# Fitting a minibinder to a small secreted fungal protein

The surface we are looking at is a stretch of beta strands edged by loops, with aromatic rings lying among small, often polar residues. It belongs to our target, a small secreted protein from leotiomyceta, or possibly one domain of it.

Here is the target: MHFTQTLIAALAAASSAVAAPAEPAAKSMMAPAPQWTIEKLQRVCDKGDQQCTWTFGINTHVDKAPATACKLEVKGPGASRAKGGPARCGDYTVTSGWSGQFGEGKGFTTLSVVDNKKRLIVWPAYNDNQVKDGKPVQPDQSYAPQTI

And here is the starting binder, 66 residues long: DDNFELTPEQKAEIKKKAKEYGVGDAPAVAELVEIFMSLPDVPQTEETREKILEAVLQILVAMQQQ

Predicted complex (target, then binder):
């Protein structure tokens, strides 16, 4: 194999260069994977902060598949600041953790969203001010997946 | 309780990295790493822990600026 871009590299690819295996394909084969969009993420907590429900769509933008609907319920005192999950949404597993390390009023939640089949993960993050009114976050946020 | 737990040596590494990234609170960083390492079927390798730590640190840098 070889890398043949500006042509110092021998490139992987298919290729037949005369005589022989020359193989097809192309060119640089490292098309970037699409970012995942977390659609319409919202958090709704009860008045006593004893349960918060996170709802969102997971859109990987592959083959026009519909977004996967996901719900993560966090229960217990201080639910808006508690660890959530794991919860299963189709092929995905979701957890969440809250951090107040930057001080009062600067709390935020980081989720992890794992595609269990493809072994890909994103870590969506939302500050408390984005979610405290219970409305869907706009615009939707997107993240590049990584292997895990 | 099946939660992943960091060793003292790993927590010391996290403290050093949190300082290097300017995000400060090593216990909070460690807590997120433990949560994400506790996902079902996450490989329990040093490579995976380092990837998760880097991701957490980059998220914290971004969130600090918001």
């Amino acid at each position: 194999m070889h890398f043949t871009q500006t042509l110092i590299a021998a490139l992987a690819a298919a290729s037949s260069a005369v005589a022989a295996p020359a193989e097809p394909a192309a060119k640089s084969m490292m098309a970037p994977a699409p970012q995942w969009t977390i659609e319409k993420l919202q958090r709704v907590c009860d008045k006593g902060d004893q349960q918060c429900t996170w709802t969102f769509g997971i859109n990987t933008h592959v083959d026009k598949a519909p977004a996967t609907a996901c719900k993560l319920e966090v229960k217990g005192p201080g639910a808006s600041r508690a660890k959530g999950g794991p919860a299963r949404c189709g092929d995905y597993t979701v957890t969440s953790g809250w951090s107040g390390q930057f001080g009062e009023g600067k709390g935020f939640t980081t989720l992890s969203v794992v595609d269990n089949k493809k072994r890909l993960i994103v870590w969506p993050a939302y500050n408390d001010n984005q979610v405290k009114d219970g409305k869907p976050v706009q615009p939707d946020q997107s993240y590049a997946p990584q292997t895990i | 309780d099946d939660n992943f737990e960091l060793t003292p040596e790993q927590k010391a590494e996290i403290k050093k990295k949190a300082k290097e990234y300017g995000v400060g609170d090593a216990p909070a960083v460690a807590e997120l790493v433990e949560i994400f390492m506790s996902l079902p079927d996450v490989p329990q390798t040093e490579e995976t822990r380092e990837k998760i730590l880097e991701a957490v640190l980059q998220i914290l840098v971004a969130m600090q600026q918001q």

The binder's second helix lies across the target's Gly97, Thr110 and Ser112, while its third covers the target's Phe102, Phe108 and Trp123. Each step makes mutations in the running best binder. Every verdict on binding comes from scoring predicted structures, so neither structures nor outcomes are measured.

## 1. Position 32

We begin with leucine 32 to threonine, in the second helix. The predicted effect is strongly negative.

The leucine rests on the target's Gly97, and with threonine the binder cannot be placed reliably. Glycine has no side chain, so covering it probably takes a reach that the shorter, more polar threonine lacks.

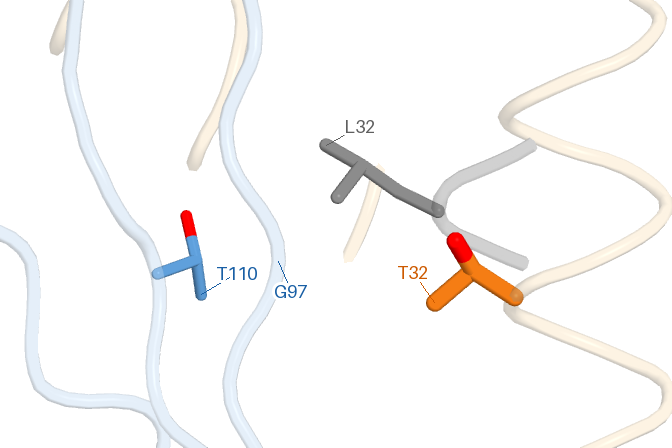
Leucine 32 to threonine near Gly97 and Thr110, with the old side chain gray, the new one orange and target residues blue. Dashes in these pictures mark polar contacts in a single prediction; some don't hold up in repeat predictions, and the text doesn't count them.

## 2. Positions 36, 40 and 64

Next come phenylalanine 36 to methionine, proline 40 to serine and glutamine 64 to lysine. Together they are predicted to impair binding.

In the second helix, Met36 keeps the target's Thr110 and Trp123 but loses its Leu111 and Ser112. Ser40 trades packing against target Pro86 for a hydrogen bond to Ser112, and Lys64 still meets target Phe102. The binder shifts, and its Val23 and Leu32 lose contacts. We cannot single out one cause.

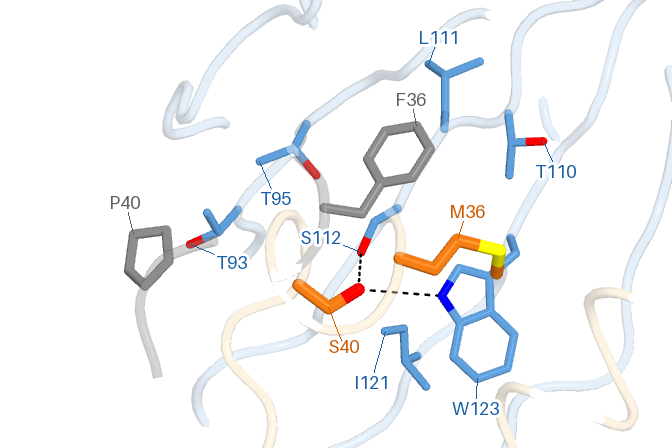
Phenylalanine 36 to methionine and proline 40 to serine, near target Thr110, Ser112 and Trp123.

## 3. Positions 3, 25 and 66

Asparagine 3 to methionine, aspartate 25 to alanine and glutamine 66 to phenylalanine, all in loops, are strongly disfavored by the calculation.

Beforehand, the binder's Asn3 grazes target Lys83, Asp25 leans on target Gln101, and Gln66 hydrogen-bonds to target Asn127. Afterward, no convincing complex emerges. Nonpolar replacements may suit these polar partners poorly.

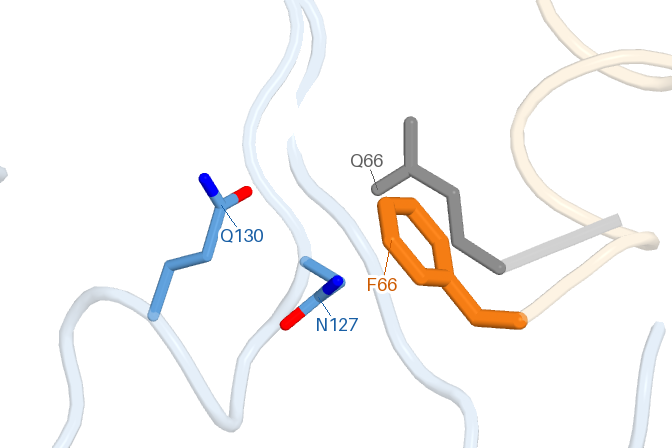
Glutamine 66 to phenylalanine, beside target Asn127 and Gln130.

## 4. Positions 35, 59 and 60

Now take isoleucine 35 to glycine, isoleucine 59 to tryptophan and leucine 60 to tryptophan. This set is predicted to impair binding severely.

The binder's Ile35 touches target Lys83, Ile59 covers target Thr110 and Trp123, and Leu60 meets target Gln101, Phe102 and Phe108. The variant has no dependable placement. Glycine may loosen the second helix, and the tryptophans may crowd the third.

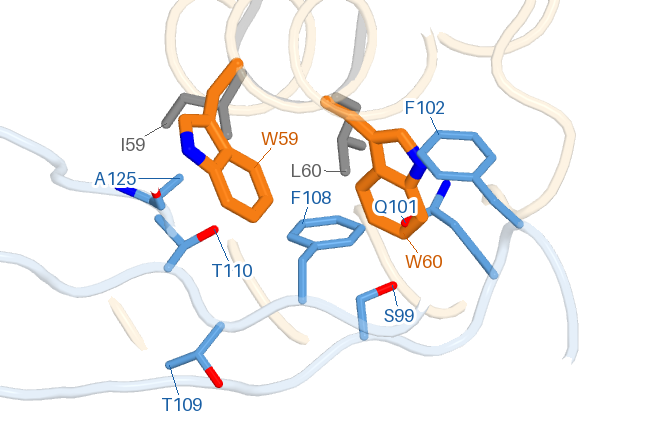
Isoleucine 59 and leucine 60 to tryptophan, overlaid on the earlier pose near target Phe102, Phe108 and Thr110.

## 5. Positions 25, 36 and 40

For aspartate 25 to histidine, phenylalanine 36 to serine and proline 40 to leucine, the predicted effect is large and negative.

The binder's position becomes uncertain. Its Phe36 spans target Thr110, Leu111, Ser112 and Trp123, a patch that serine is probably too small to cover. The other mutations may also disturb contacts with target Gln101 and Pro86.

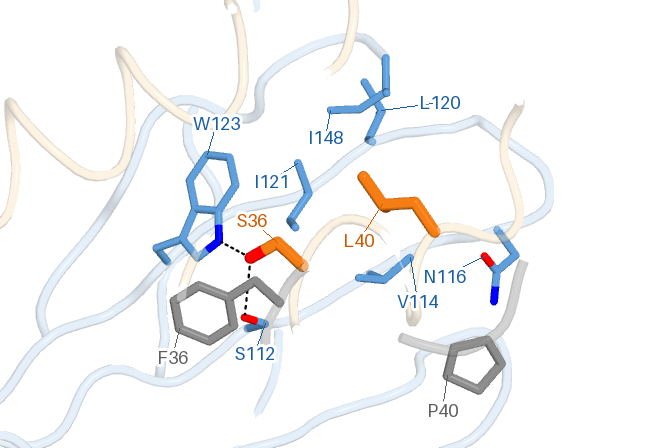
Phenylalanine 36 to serine and proline 40 to leucine, near target Ser112, Val114 and Trp123.

## 6. Positions 36, 60 and 63

Phenylalanine 36 to isoleucine, leucine 60 to methionine and methionine 63 to valine come next. The calculation disfavors them heavily.

All three stay hydrophobic, yet no reliable complex appears, so shape may matter. In the third helix, Met63 stretches over target Phe108, Ala125, Tyr126 and Asn127, a reach that a short, branched valine is unlikely to match.

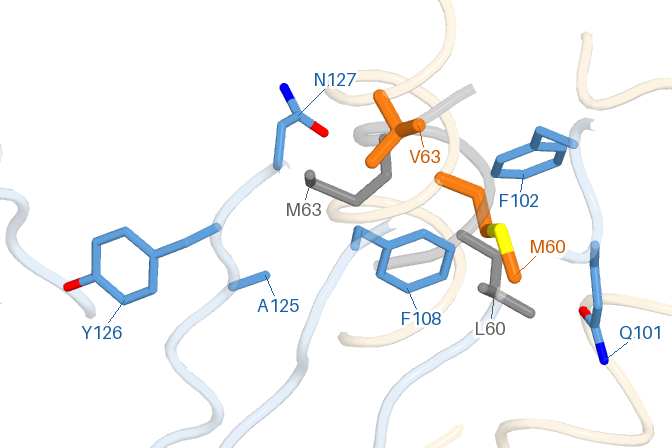
Methionine 63 to valine and leucine 60 to methionine, near target Phe102, Phe108 and Tyr126.

## 7. Positions 36, 40 and 41

Still on the starting design, we have phenylalanine 36 to methionine, proline 40 to serine and aspartate 41 to asparagine. They are predicted to improve binding greatly, and this becomes the running best.

Met36 again keeps target Thr110 and Trp123, Ser40 hydrogen-bonds to that tryptophan, and loop position 41 gives up its backbone hydrogen bond to target Arg119. The binder shifts, bringing Ala28 and Leu32 onto target Phe102 and Glu31 onto target Gln101.

Step 2 shares two of these mutations, so the difference lies in gaining Asn41, keeping Gln64, or both. Asn41 has no stable partner here, and the contacts do not settle the question.

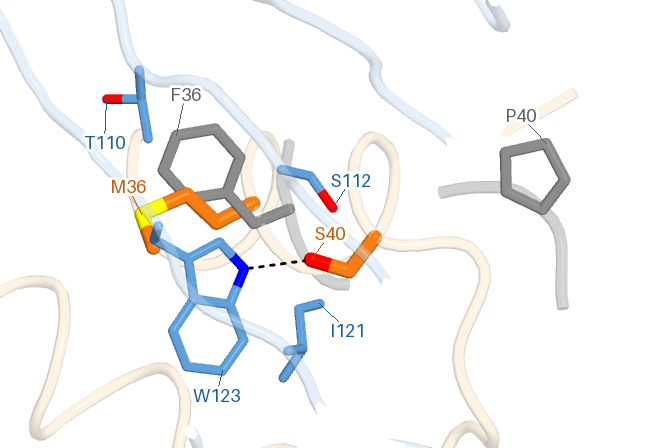
Phenylalanine 36 to methionine and proline 40 to serine near target Thr110 and Trp123, with the old binder overlaid on the new pose.

## 8. Positions 31, 38 and 60

Glutamate 31 to arginine, serine 38 to threonine and leucine 60 to arginine have a strongly negative predicted effect.

Arg31 only brushes target Gln101, and Thr38 loses a faint contact with target Lys83. Arg60 keeps target Phe102 but leaves Phe108, while the binder's Met63 comes off target Ala125, Tyr126 and Asn127. A charge beside the aromatic rings may unseat the third helix.

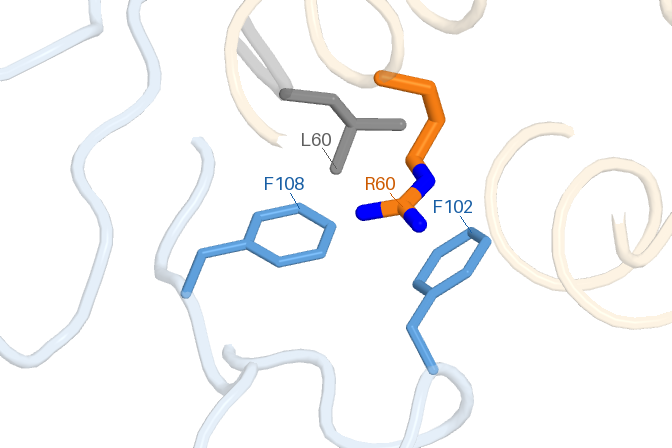
Leucine 60 to arginine, beside target Phe102 and Phe108.

## 9. Positions 1, 60 and 63

What about aspartate 1 to tyrosine, leucine 60 to alanine and methionine 63 to threonine? They are predicted to impair binding sharply.

Position 1 makes no lasting contact either way. Ala60 holds target Phe102 but loses Phe108, and Thr63 leaves the methionine's whole patch for target Phe102 and Lys106 as the binder moves. Shrinking both side chains probably uncovers too much hydrophobic surface.

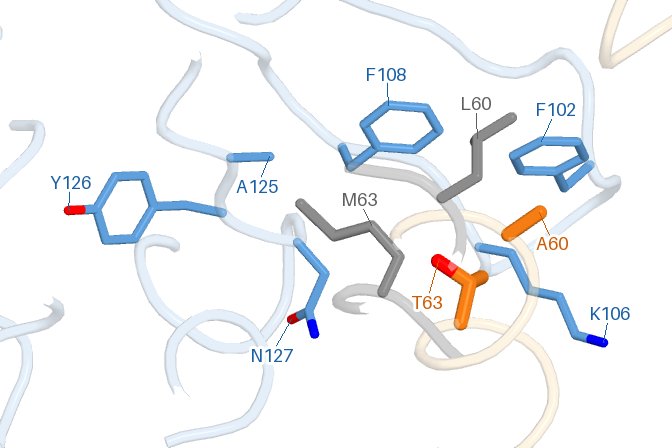
Methionine 63 to threonine and leucine 60 to alanine, near target Phe102, Lys106 and Phe108.

## 10. Positions 31, 39 and 52

Here we combine glutamate 31 to histidine, leucine 39 to lysine and isoleucine 52 to leucine. The calculation strongly disfavors the result.

In the running best, Glu31 meets target Gln101 and Ile52 meets target Trp123. Leu39 lies against target Lys83, Ser96 and Gly97, its backbone hydrogen-bonded to Thr95. The variant cannot be positioned with confidence, so its contacts offer no explanation.

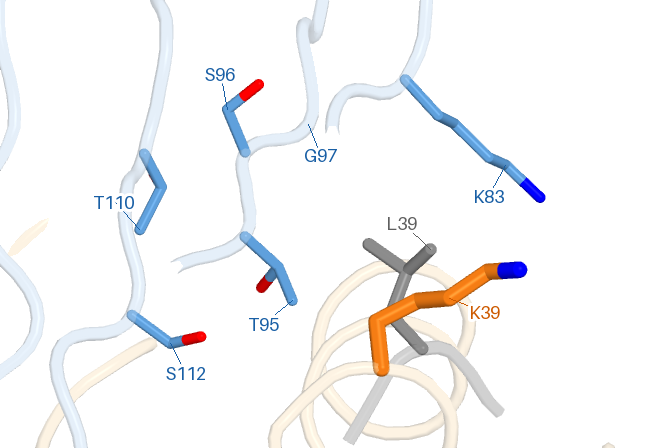
Leucine 39 to lysine, near target Lys83, Thr95, Ser96 and Gly97.

## 11. Positions 35, 36 and 42

With isoleucine 35 to asparagine, methionine 36 to tryptophan and valine 42 to methionine, the predicted effect is very negative.

Locally, little looks amiss. Asn35 hydrogen-bonds to target Lys83, Trp36 retains target Thr110 and Trp123, and Met42 retains target Ile148. But the binder's Ala28, Glu31 and Leu32 lose their hold on target Gln101 and Phe102. Perhaps the bulky tryptophan displaces the helix.

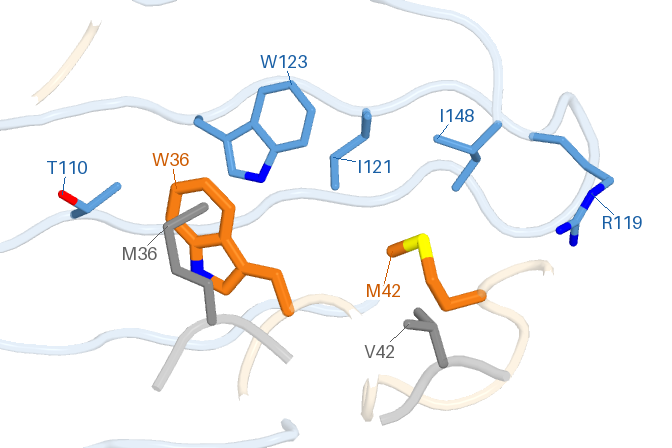
Methionine 36 to tryptophan and valine 42 to methionine, near target Thr110, Trp123 and Ile148.

## 12. Position 24

A single loop mutation, glycine 24 to isoleucine, is predicted to impair binding greatly.

Neither residue steadily touches the target, yet the binder shifts and its Ala28, Glu31 and Leu32 lose the same contacts as in step 11. Glycine allows backbone angles that isoleucine resists, so the loop's shape may help position the second helix.

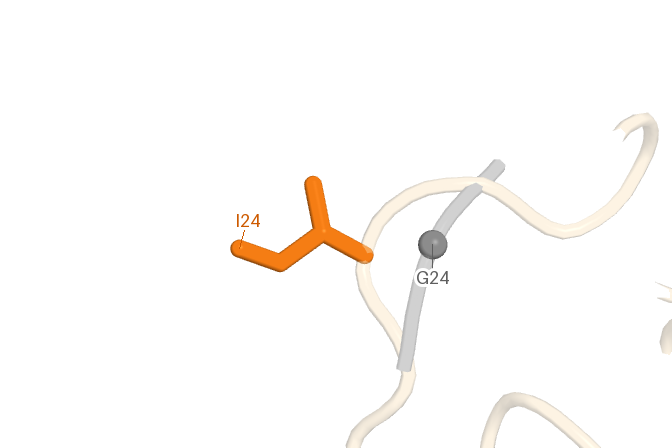
Glycine 24 to isoleucine, with the old binder overlaid on the new pose and no target residue close enough to draw.

## 13. Positions 59, 60 and 66

Isoleucine 59 to tryptophan, leucine 60 to methionine and glutamine 66 to threonine are heavily disfavored by the calculation.

The original residues cover target Phe102, Phe108 and Ala125 and hydrogen-bond to its Asn127. The variant finds no trustworthy arrangement. As in step 4, tryptophan may be too large for position 59, though it is never tested alone.

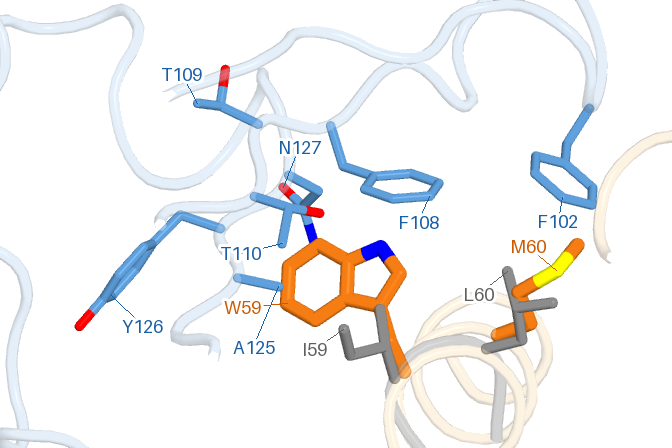
Isoleucine 59 to tryptophan and leucine 60 to methionine, overlaid on the earlier pose near target Phe102, Phe108 and Ala125.

## 14. Position 39

Now consider leucine 39 to lysine by itself. The predicted effect is positive, and the lysine joins the running best.

Lys39 stays against target Lys83, exchanges Ser96 and Gly97 for packing with Pro86 and Thr95, and hydrogen-bonds to the backbone of target Gly85. Lysine plausibly suits this edge because its carbon chain packs while its amino group reaches a carbonyl. The binder shifts too, returning Val23, Asp25 and Leu32 to contacts they have at the start.

So the penalty in step 10 seems to require His31, Leu52 or both.

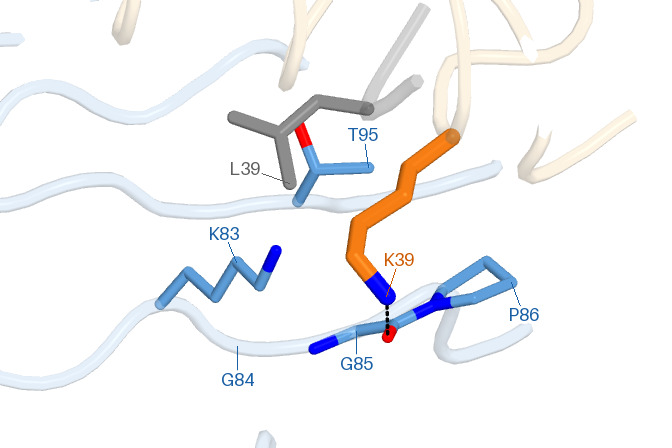
Leucine 39 to lysine near target Lys83, Gly85, Pro86 and Thr95, with the old binder overlaid on the new pose.

## 15. Positions 48, 56 and 60

In the third helix, threonine 48 to methionine, valine 56 to isoleucine and leucine 60 to alanine are predicted to improve binding. All three carry forward.

Met48 keeps target Ile148 and adds Trp123, a ring that the binder's Ile52 now touches and its Met36 leaves. Position 56 still has no steady partner. Ala60 retains target Phe102 but gives up Gln101 and Phe108.

The new packing may supply the gain, although no mutation is isolated. Unlike in step 9, the binder's Met63 still covers target Phe108, which may make alanine affordable.

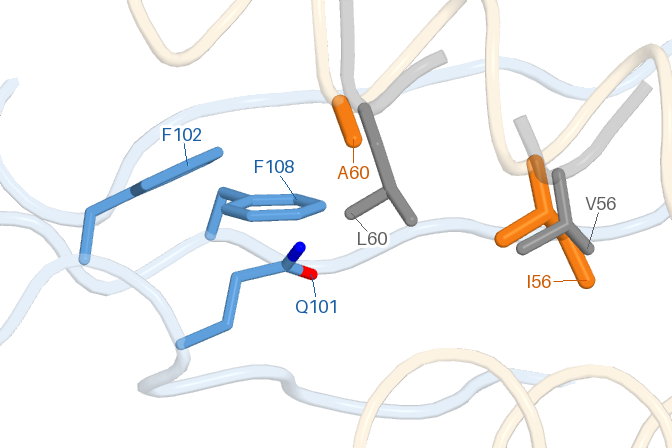
Leucine 60 to alanine and valine 56 to isoleucine, with target Gln101, Phe102 and Phe108.

## 16. Positions 25, 36 and 60

Aspartate 25 to arginine, methionine 36 to tryptophan and alanine 60 to glycine have a large negative predicted effect.

The replaced residues touch the target at Gln101, at Ser96 and Thr110 through Ser112, and at Phe102, respectively. No reliable complex remains. Tryptophan may crowd the strands, glycine may weaken the helix, and the charge reversal may also contribute.

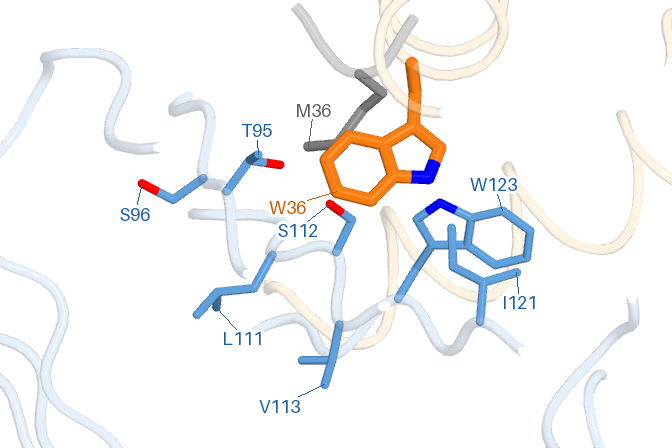
Methionine 36 to tryptophan, overlaid on the earlier pose near target Ser96, Leu111, Ser112 and Trp123.

## What this target wants

The overall best is the design from step 15, which also carries the mutations of steps 7 and 14. The calculation strongly favors it over the start and models its interface with confidence.

Here is its sequence: DDNFELTPEQKAEIKKKAKEYGVGDAPAVAELVEIMMSKSNVPQTEEMREKILEAILQIAVAMQQQ

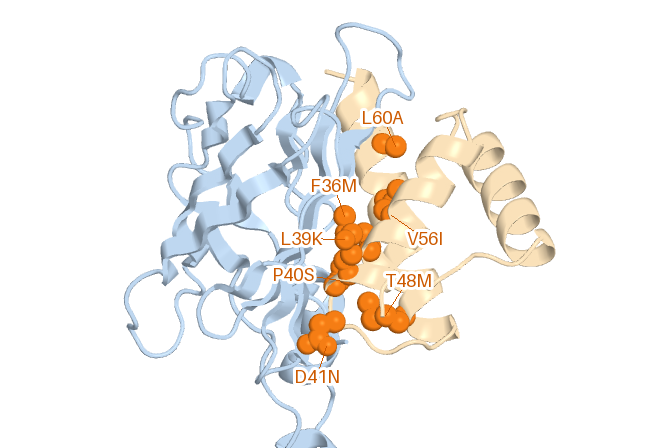
The final complex, with the target pale blue, the binder pale orange and side chains that differ from the start as orange spheres.

Along the binder's second helix, the predictions favor leucine at 32 over target Gly97 and flexible methionine at 36 across the strands. Farther along, they favor hydrogen bonding: Lys39 to the backbone of target Gly85, Ser40 to target Thr95 and Ser112, and Asn41 to target Asn116. Among the retained mutations, only Lys39 is tested alone.

Along the third helix, they favor hydrophobic cover for the target's rings, with Met48, Ile52, Ala55 and Ile59 around target Trp123, and Ile59 and Met63 on target Phe108. In that setting, alanine suffices at 60. Hydrogen bonds line the edges, from the binder's Val23 backbone, Lys51 and Gln66 to target Gln101, Thr147 and Asn127, respectively.

The predictions argue most directly against threonine at 32 and isoleucine in place of the binder's Gly24. Less certainly, because the mutations come in groups, they disfavor tryptophan at 36 or 59, serine or isoleucine at 36, arginine or glycine at 60, and short side chains at 63.